The target was a bacterial NERD domain-containing protein, of which the sequence used may represent a single domain.

Target sequence: MDHFESIIATLLEAEGYWVRRSFKVNVTKEEKRQIGKHSIPRPEIDLLALHFSNNKVVALEAKSFLDSPGVKLAQLNEEHEVPQGRYKLFTSERYRKIVLSRLYQDLIACGMANSKTTISLGLAAGKVYQGKSEPIREFMEKRKWLFWSPEDIKQKVTSLADRGYENDPAIITAKILTR

Starting 69-residue minibinder: QSVPYRIVKELLADSPAEFEEAIRLIRKASAKYGVDEEDVLKNFVSTVREDPGKTPERTLRQLRRVVAA

In silico complex, binder last:
Amino acid sequence: MDHFESIIATLLEAEGYWVRRSFKVNVTKEEKRQIGKHSIPRPEIDLLALHFSNNKVVALEAKSFLDSPGVKLAQLNEEHEVPQGRYKLFTSERYRKIVLSRLYQDLIACGMANSKTTISLGLAAGKVYQGKSEPIREFMEKRKWLFWSPEDIKQKVTSLADRGYENDPAIITAKILTR
Amino acid sequence: QSVPYRIVKELLADSPAEFEEAIRLIRKASAKYGVDEEDVLKNFVSTVREDPGKTPERTLRQLRRVVAA
């Protein structure tokens, strides 16, 4: 179980999202061929968040980066014709278009999407290289992709303390820390 | 009763009280957000069946949070 993803999932749920985890996108053999890697496993989305009232779906990457220097803008704004690396949805336009188109169809089938639904990317980052969150925010906002910076996440976790008690690690921790 | 409805009943067969709660919350979610009840039922079923570590009880907890938001 990824505990950082669980924290982000709790935050999303508190904001009214229905959250799916480790969602495998059912790309076809033809779609894998079009991507240029016919032998790849099904793409997997860390967190998939549906906001019912807005008909929005966010395909969210959630990483703490706490055991590293943090995420760099350069890792997100690279351009790769053939998908590679950790951030394939951010860096490969062809991969993104094919995967998100198939994801839309999968979500229709499971009741998370309808004809008005839009799908966008997101990143929730526990640590940013040298604290340079604003360039990443600009990059993400220009594309209408969700970005939760370390400071955003801190504020949202702190706000969980205002909720009624639930047996949830994030809520319990927030209440203890803000007593 | 629809196929997704019967599957939710089956998933919560060990706890009729939780099944009744799930149905109430699904109806509330449908009313609150303007989504079809059947779509919420389908999403409940697929969440339990496909998401790692999602039990019917944990999925009901998620539904409570969504309706409360």

The site centered on a target strand running from W18 to R21. It was flanked by the hydrophobic F52 and M112 and by an acidic patch of E13, E166 and D168. Every structure and binding outcome described here was computed, not measured. Each candidate was made from, and compared with, the best design so far, called the incumbent. All swaps were in the binder.

## Candidate 1: N43L

Binder N43, in helix 3, lay against target W18 and M112. The swap to leucine was predicted to be favorable for binding, and this candidate became the incumbent. L43 kept both neighbors and also reached target F52. A nonpolar side chain probably suited this hydrophobic patch better than an amide, which is costly to bury without hydrogen bonds.

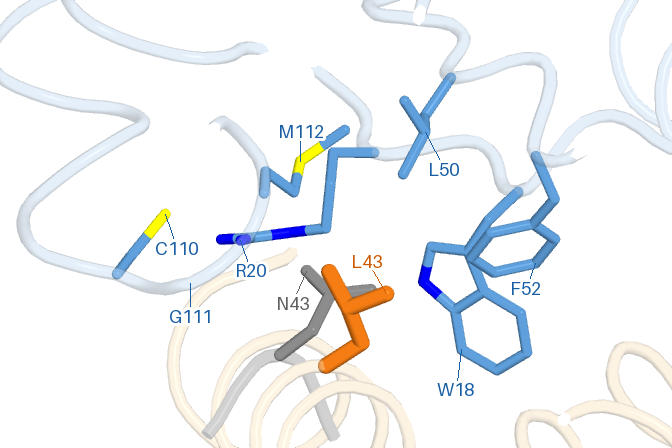
N43L is shown near target W18, F52 and M112, with the old side chain gray, the new one orange and target residues blue. Only one of the repeated predictions is pictured each time, with dashes for its possible hydrogen bonds; a bond that most other predictions lack is treated as absent in the text.

## Candidate 2: S46W

Binder S46, in helix 3, formed a hydrogen bond with target R20. After S46W, the predicted affinity was about the same, and the incumbent stood. The tryptophan rested against target R20, F23, L50, L107, C110 and M112. This broader contact may have been offset by the loss of polar links, including the serine's hydrogen bond and binder E50's salt bridge to R20.

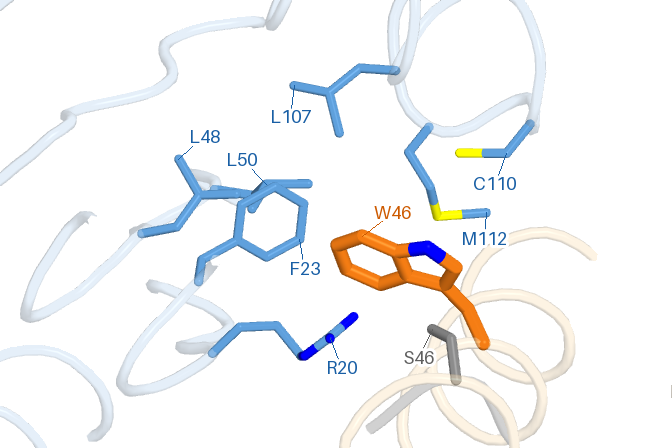
S46W is shown with target R20, F23, L50, L107, C110 and M112.

## Candidate 3: T59W

Binder T59, in helix 4, sat against target W18. With T59W introduced, the computed affinity fell sharply, and the swap was dropped. W59 made no stable target contact, and binder E50 and D51 lost their salt bridges to target R20. The indole was probably too large for the space beside W18 and shifted the binder.

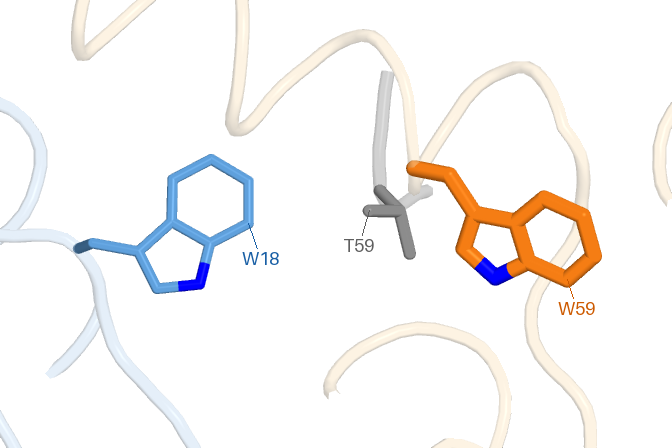
T59W is shown with target W18.

## Candidate 4: Q62R

Binder Q62, in helix 4, touched target E13 and W18 and hydrogen-bonded to the backbone of V19. Q62R was predicted to be strongly unfavorable and was discarded. The arginine retained only the contact with E13, while binder D51 disengaged from target R20 and R21. A long, charged side chain apparently fitted poorly this close to the strand.

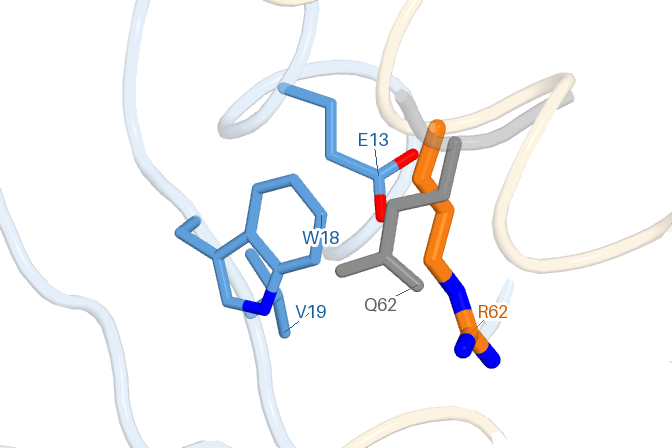
Q62R is shown with target E13, W18 and V19.

## Candidate 5: P52G

Binder P52, in the loop between helices 3 and 4, rested on target R21 and S22. After P52G, the modeled affinity was lower, so proline stayed. Glycine had no lasting contact, and neighboring D51 lost its links to target R20 and R21. The proline ring likely supplied both a contact surface and loop rigidity.

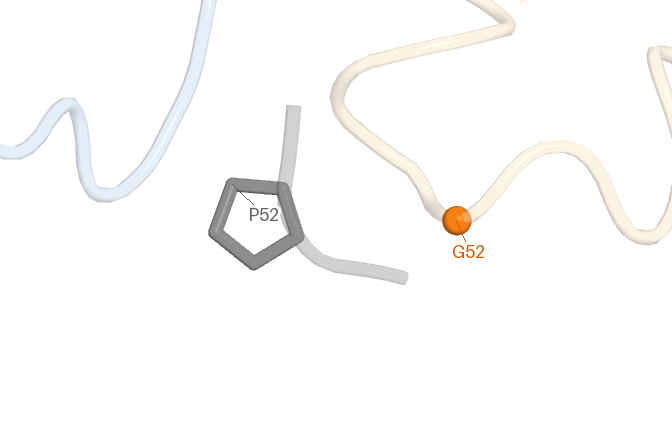
P52G is shown with the old binder laid onto the new pose and no target residue close enough to draw.

## Candidate 6: D51S

Binder loop residue D51 formed a salt bridge with target R20 and a hydrogen bond to the backbone of R21. With D51S introduced, the predicted affinity held roughly steady, and the incumbent was retained. Serine did not engage the target, but binder E50 gained contact with target R20, as did binder Q62 with target V19. These adjustments may have compensated for the missing aspartate.

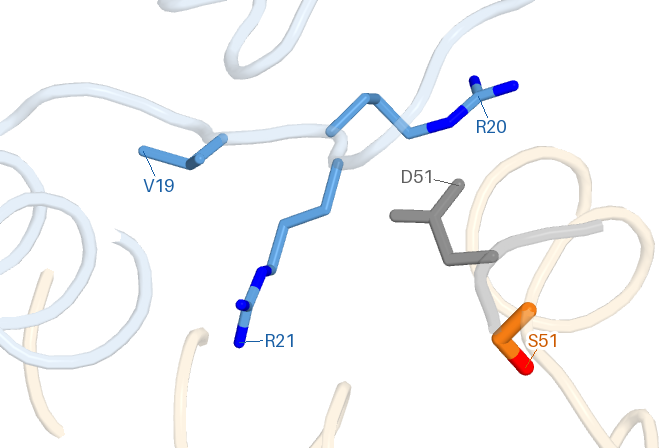
D51S is shown with target V19, R20 and R21.

## Candidate 7: E50A and R58M

Binder E50, in helix 3, formed a salt bridge with target R20, while binder R58, in helix 4, lay near the like charge of target R21. Together, E50A and R58M were computed to be unfavorable and were not kept. A50 only grazed R20, M58 found no stable partner, and binder D51 lost its links to the strand. Removing the salt bridge may have outweighed any relief of repulsion, although neither swap was tested alone.

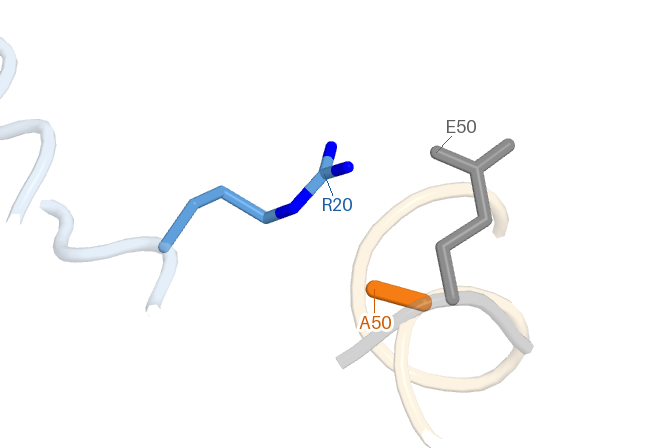
E50A is shown with target R20.

## Candidate 8: R58D and T59L

Binder R58 lay near target R21, and binder T59 touched target W18. After R58D and T59L, the expected affinity was much lower, and both were dropped. L59 still met W18, whereas D58 had no consistent contact. Binder S46 lost a hydrogen bond to target R20, and binder P52 left target S22. Crowding by the larger leucine was plausible, but the charge reversal could also have contributed.

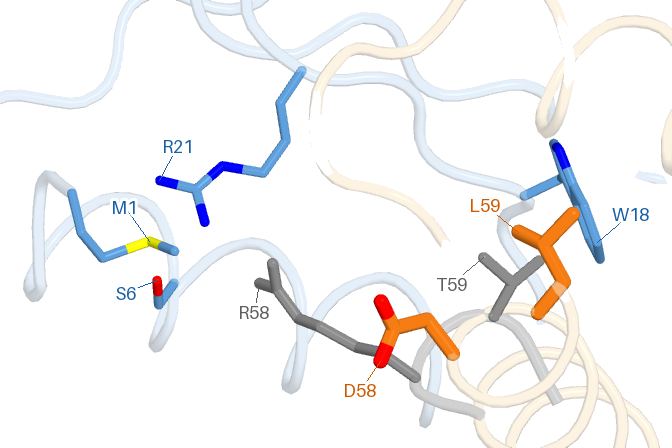
R58D and T59L are shown with target M1, S6, W18 and R21.

## Candidate 9: A68Y

Binder A68, at the end of helix 4, only brushed target R163. With A68Y introduced, the modeled affinity was essentially unchanged, and alanine stayed. The tyrosine made no persistent contact, suggesting that this position was too peripheral for a larger ring to help.

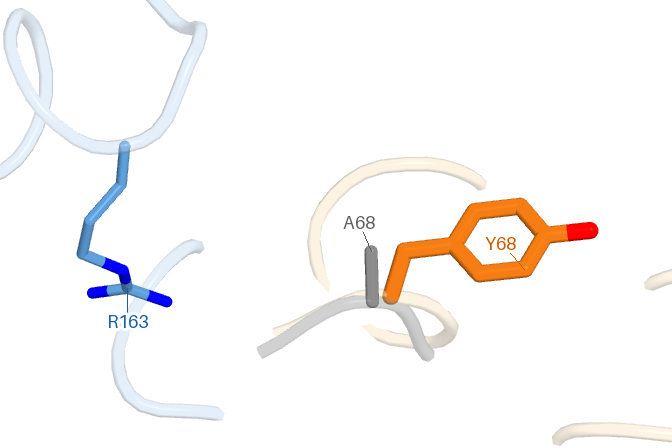
A68Y is shown with target R163.

## Candidate 10: Y33S

Binder Y33, in helix 2, leaned on target F52. Y33S was predicted to favor binding and joined N43L in the incumbent. Serine still touched F52. Elsewhere, binder K54 gained a hydrogen bond to the backbone of target V19 and binder V66 met target W18, although some other contacts lapsed. The smaller residue may have let the binder settle differently, since the local contact alone did not explain the gain.

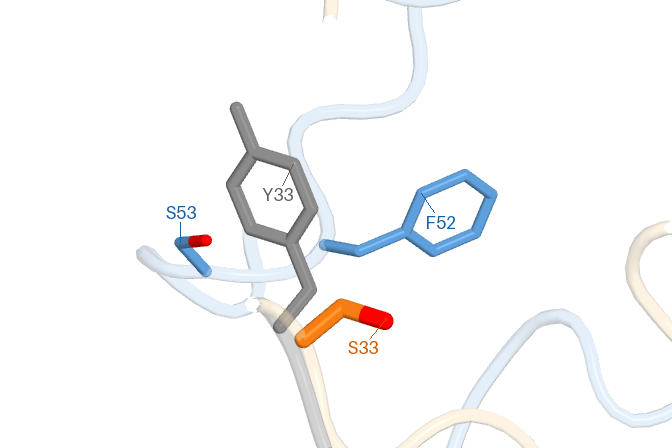
Y33S is shown with target F52 and S53, with the old binder laid onto the new pose.

## Candidate 11: R61Y and Q62V

In binder helix 4, R61 lightly touched target N167, and Q62 engaged target E13, W18 and the V19 backbone. After R61Y and Q62V, the computed affinity was far lower, and the pair was rejected. Y61 reached target Y165 and V62 kept only E13, while binder S46 and D51 lost interactions with target R20. The tyrosine may have drawn the binder away from the strand, or the branched valine may have suited the helix poorly.

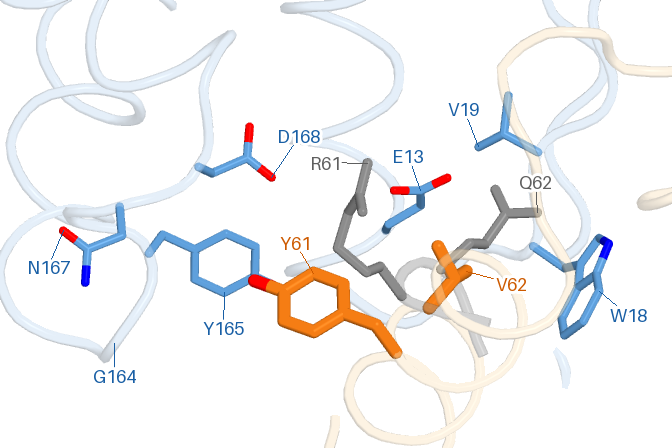
R61Y and Q62V are shown with target E13, W18, V19, Y165 and N167.

## Candidate 12: D51R

Binder D51 lay against target R20 and R21, pairing with the charge of the former and the backbone of the latter. With D51R introduced, the predicted affinity dropped steeply, so aspartate remained. R51 made no stable contact, and binder P52 and K54 also lost interactions. Because serine had been tolerated here, the likely cause was added bulk and positive charge beside the target's arginines.

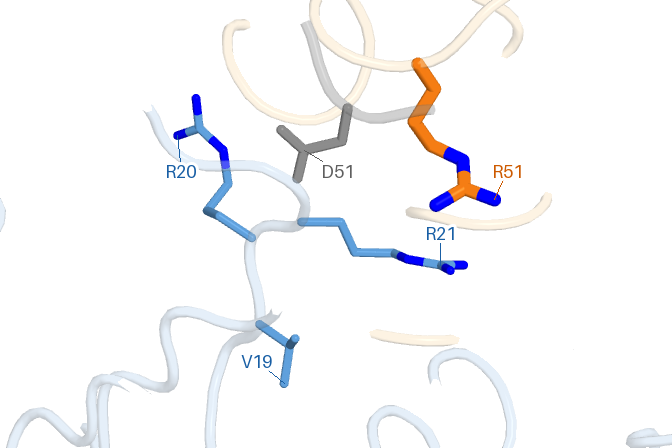
D51R is shown with target V19, R20 and R21.

## Candidate 13: T47H

Binder T47, in helix 3, touched target W18 and hydrogen-bonded to it. T47H was modeled as highly unfavorable for binding and was set aside. Histidine still touched W18 but bonded to target E13 instead, and binder S46 and D51 lost interactions with target R20. The ring probably could not reproduce the close fit of threonine's hydroxyl.

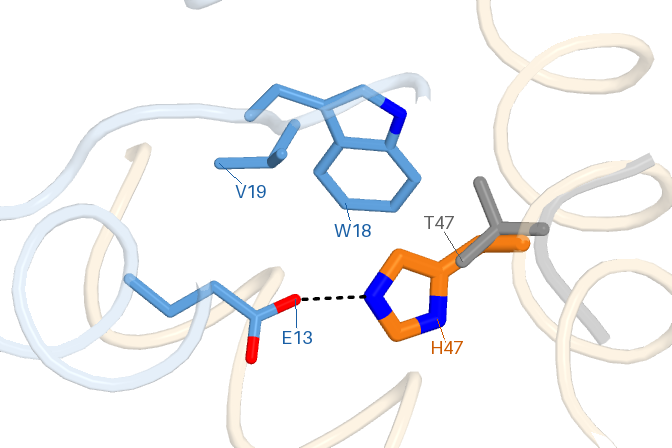
T47H is shown with target E13, W18 and V19, with the old binder laid onto the new pose.

## Candidate 14: G53W

Binder loop residue G53 made only glancing contact with target M1. After G53W, the expected affinity was much lower, and glycine was kept. The tryptophan lay against target M1 and R21, but binder S46, D51 and P52 lost interactions with the strand. Its bulk, or the loss of glycine's backbone freedom, probably distorted the loop.

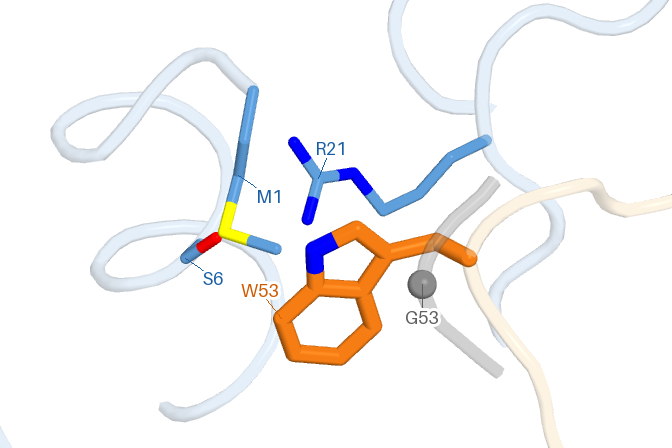
G53W is shown with target M1, S6 and R21.

## Candidate 15: Q62A

Binder Q62 contacted target E13 and W18 and bonded to the V19 backbone. With Q62A introduced, the computed affinity held about level, and the incumbent was unchanged. Alanine touched only E13, while binder K54 gained a salt bridge to that residue. The glutamine's hydrogen bond thus appeared dispensable, suggesting that arginine's earlier penalty came from its size or charge.

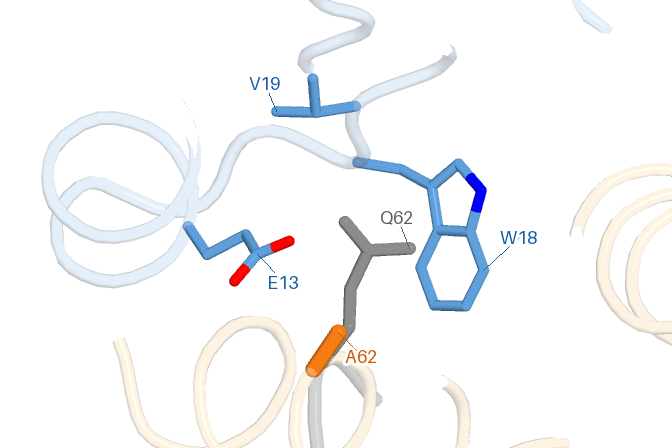
Q62A is shown with target E13, W18 and V19.

## Candidate 16: L63E

Binder L63, in helix 4, nestled against target W18. L63E was predicted to be strongly unfavorable and was not carried forward. The binder could not be placed reliably on the target, so no new contacts could be assigned. A charge in this hydrophobic position may have disrupted the interface, the binder's fold, or both.

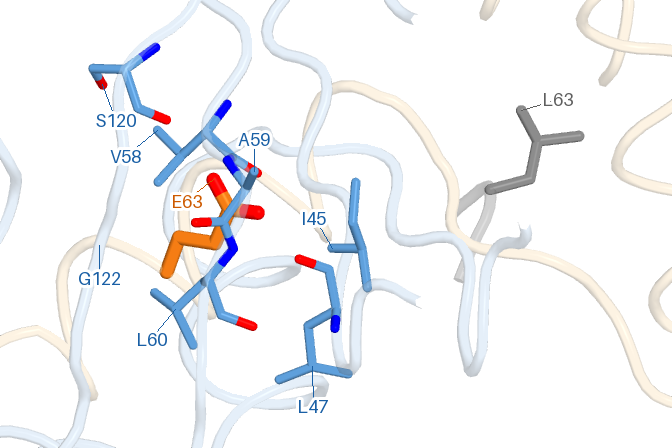
L63E is shown with the variant laid onto the earlier design's pose and target I45, L47, V58, A59 and L60 among the residues drawn.

## Candidate 17: K32A and R58W

Binder K32, in helix 2, skimmed target S53, and binder R58 had no consistent partner in this incumbent. After K32A and R58W, the modeled affinity was far lower, and neither was kept. A32 remained marginal, while W58 met target E13 and hydrogen-bonded to target E166. Binder S46 and D51 lost interactions with target R20. The tryptophan may have favored a shifted pose, but its effect was not isolated.

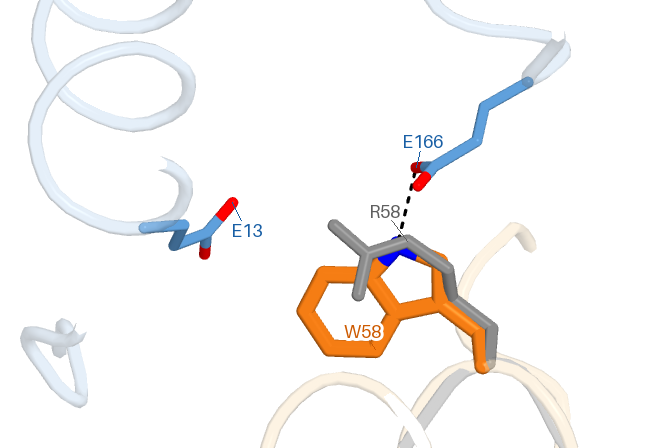
R58W is shown with target E13 and E166, with the old binder laid onto the new pose.

## Candidate 18: A29L and K54A

Binder A29, in helix 2, had no stable target contact, whereas loop residue K54 touched target R21 and bonded to the V19 backbone. With A29L and K54A introduced, the predicted affinity rose, and both entered the incumbent. L29 just reached target W18, A54 had no steady partner, and binder T47 gained a hydrogen bond to target R20. Leucine may have improved packing, or removing lysine may have eased repulsion near R21; the contributions could not be separated.

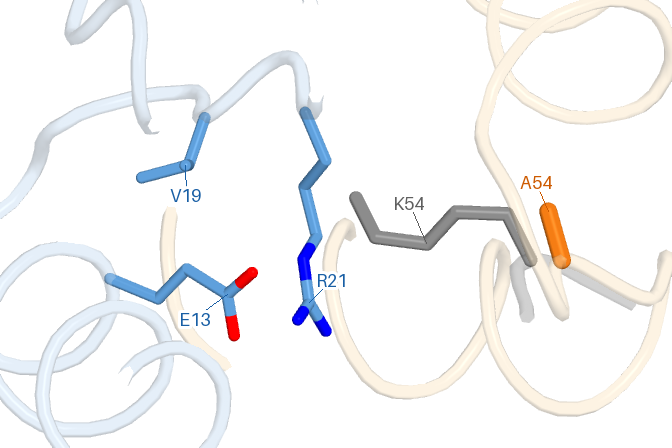
K54A is shown with target E13, V19 and R21.

## Final design and target preferences

The best design overall was candidate 18, carrying A29L, Y33S, N43L and K54A. It was predicted to bind far better than the starting design, and its interface was modeled with confidence.

Final sequence: QSVPYRIVKELLADSPAEFEEAIRLIRKLSAKSGVDEEDVLKLFVSTVREDPGATPERTLRQLRRVVAA

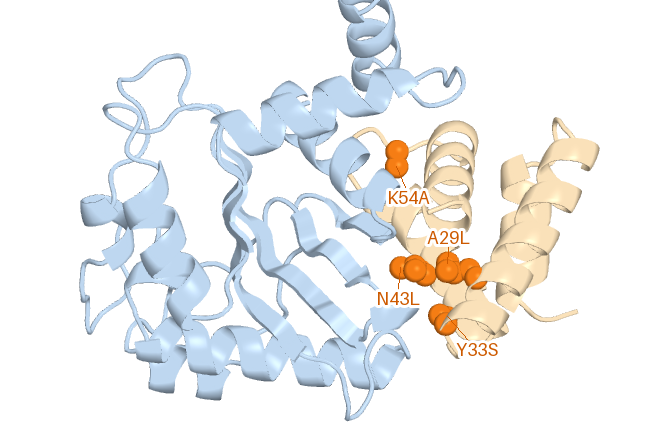
The final complex is shown with the target pale blue, the binder pale orange and side chains that differ from the start as orange spheres.

The predictions favored a compact, largely nonpolar surface around target W18, formed by binder L43, L63 and V66 with small threonines at 47 and 59. L43 also covered target F52 and M112, and serine was preferred to tyrosine at binder position 33. Target R20 was met by the hydroxyls of binder S46 and T47 and the acidic E50 and D51, while binder R65 paired with the target's acidic patch, a role no swap tested. Binder positions 51 and 62 tolerated small replacements, and L29 with A54 was favored as a pair.

The predictions disfavored bulky residues at binder positions 47, 53 and 59, arginine at 51 or 62, glutamate at 63 and glycine in place of P52. Overall, they favored side chains that preserved the fit along the target strand from W18 to R21 over larger ones that gained contacts at its expense.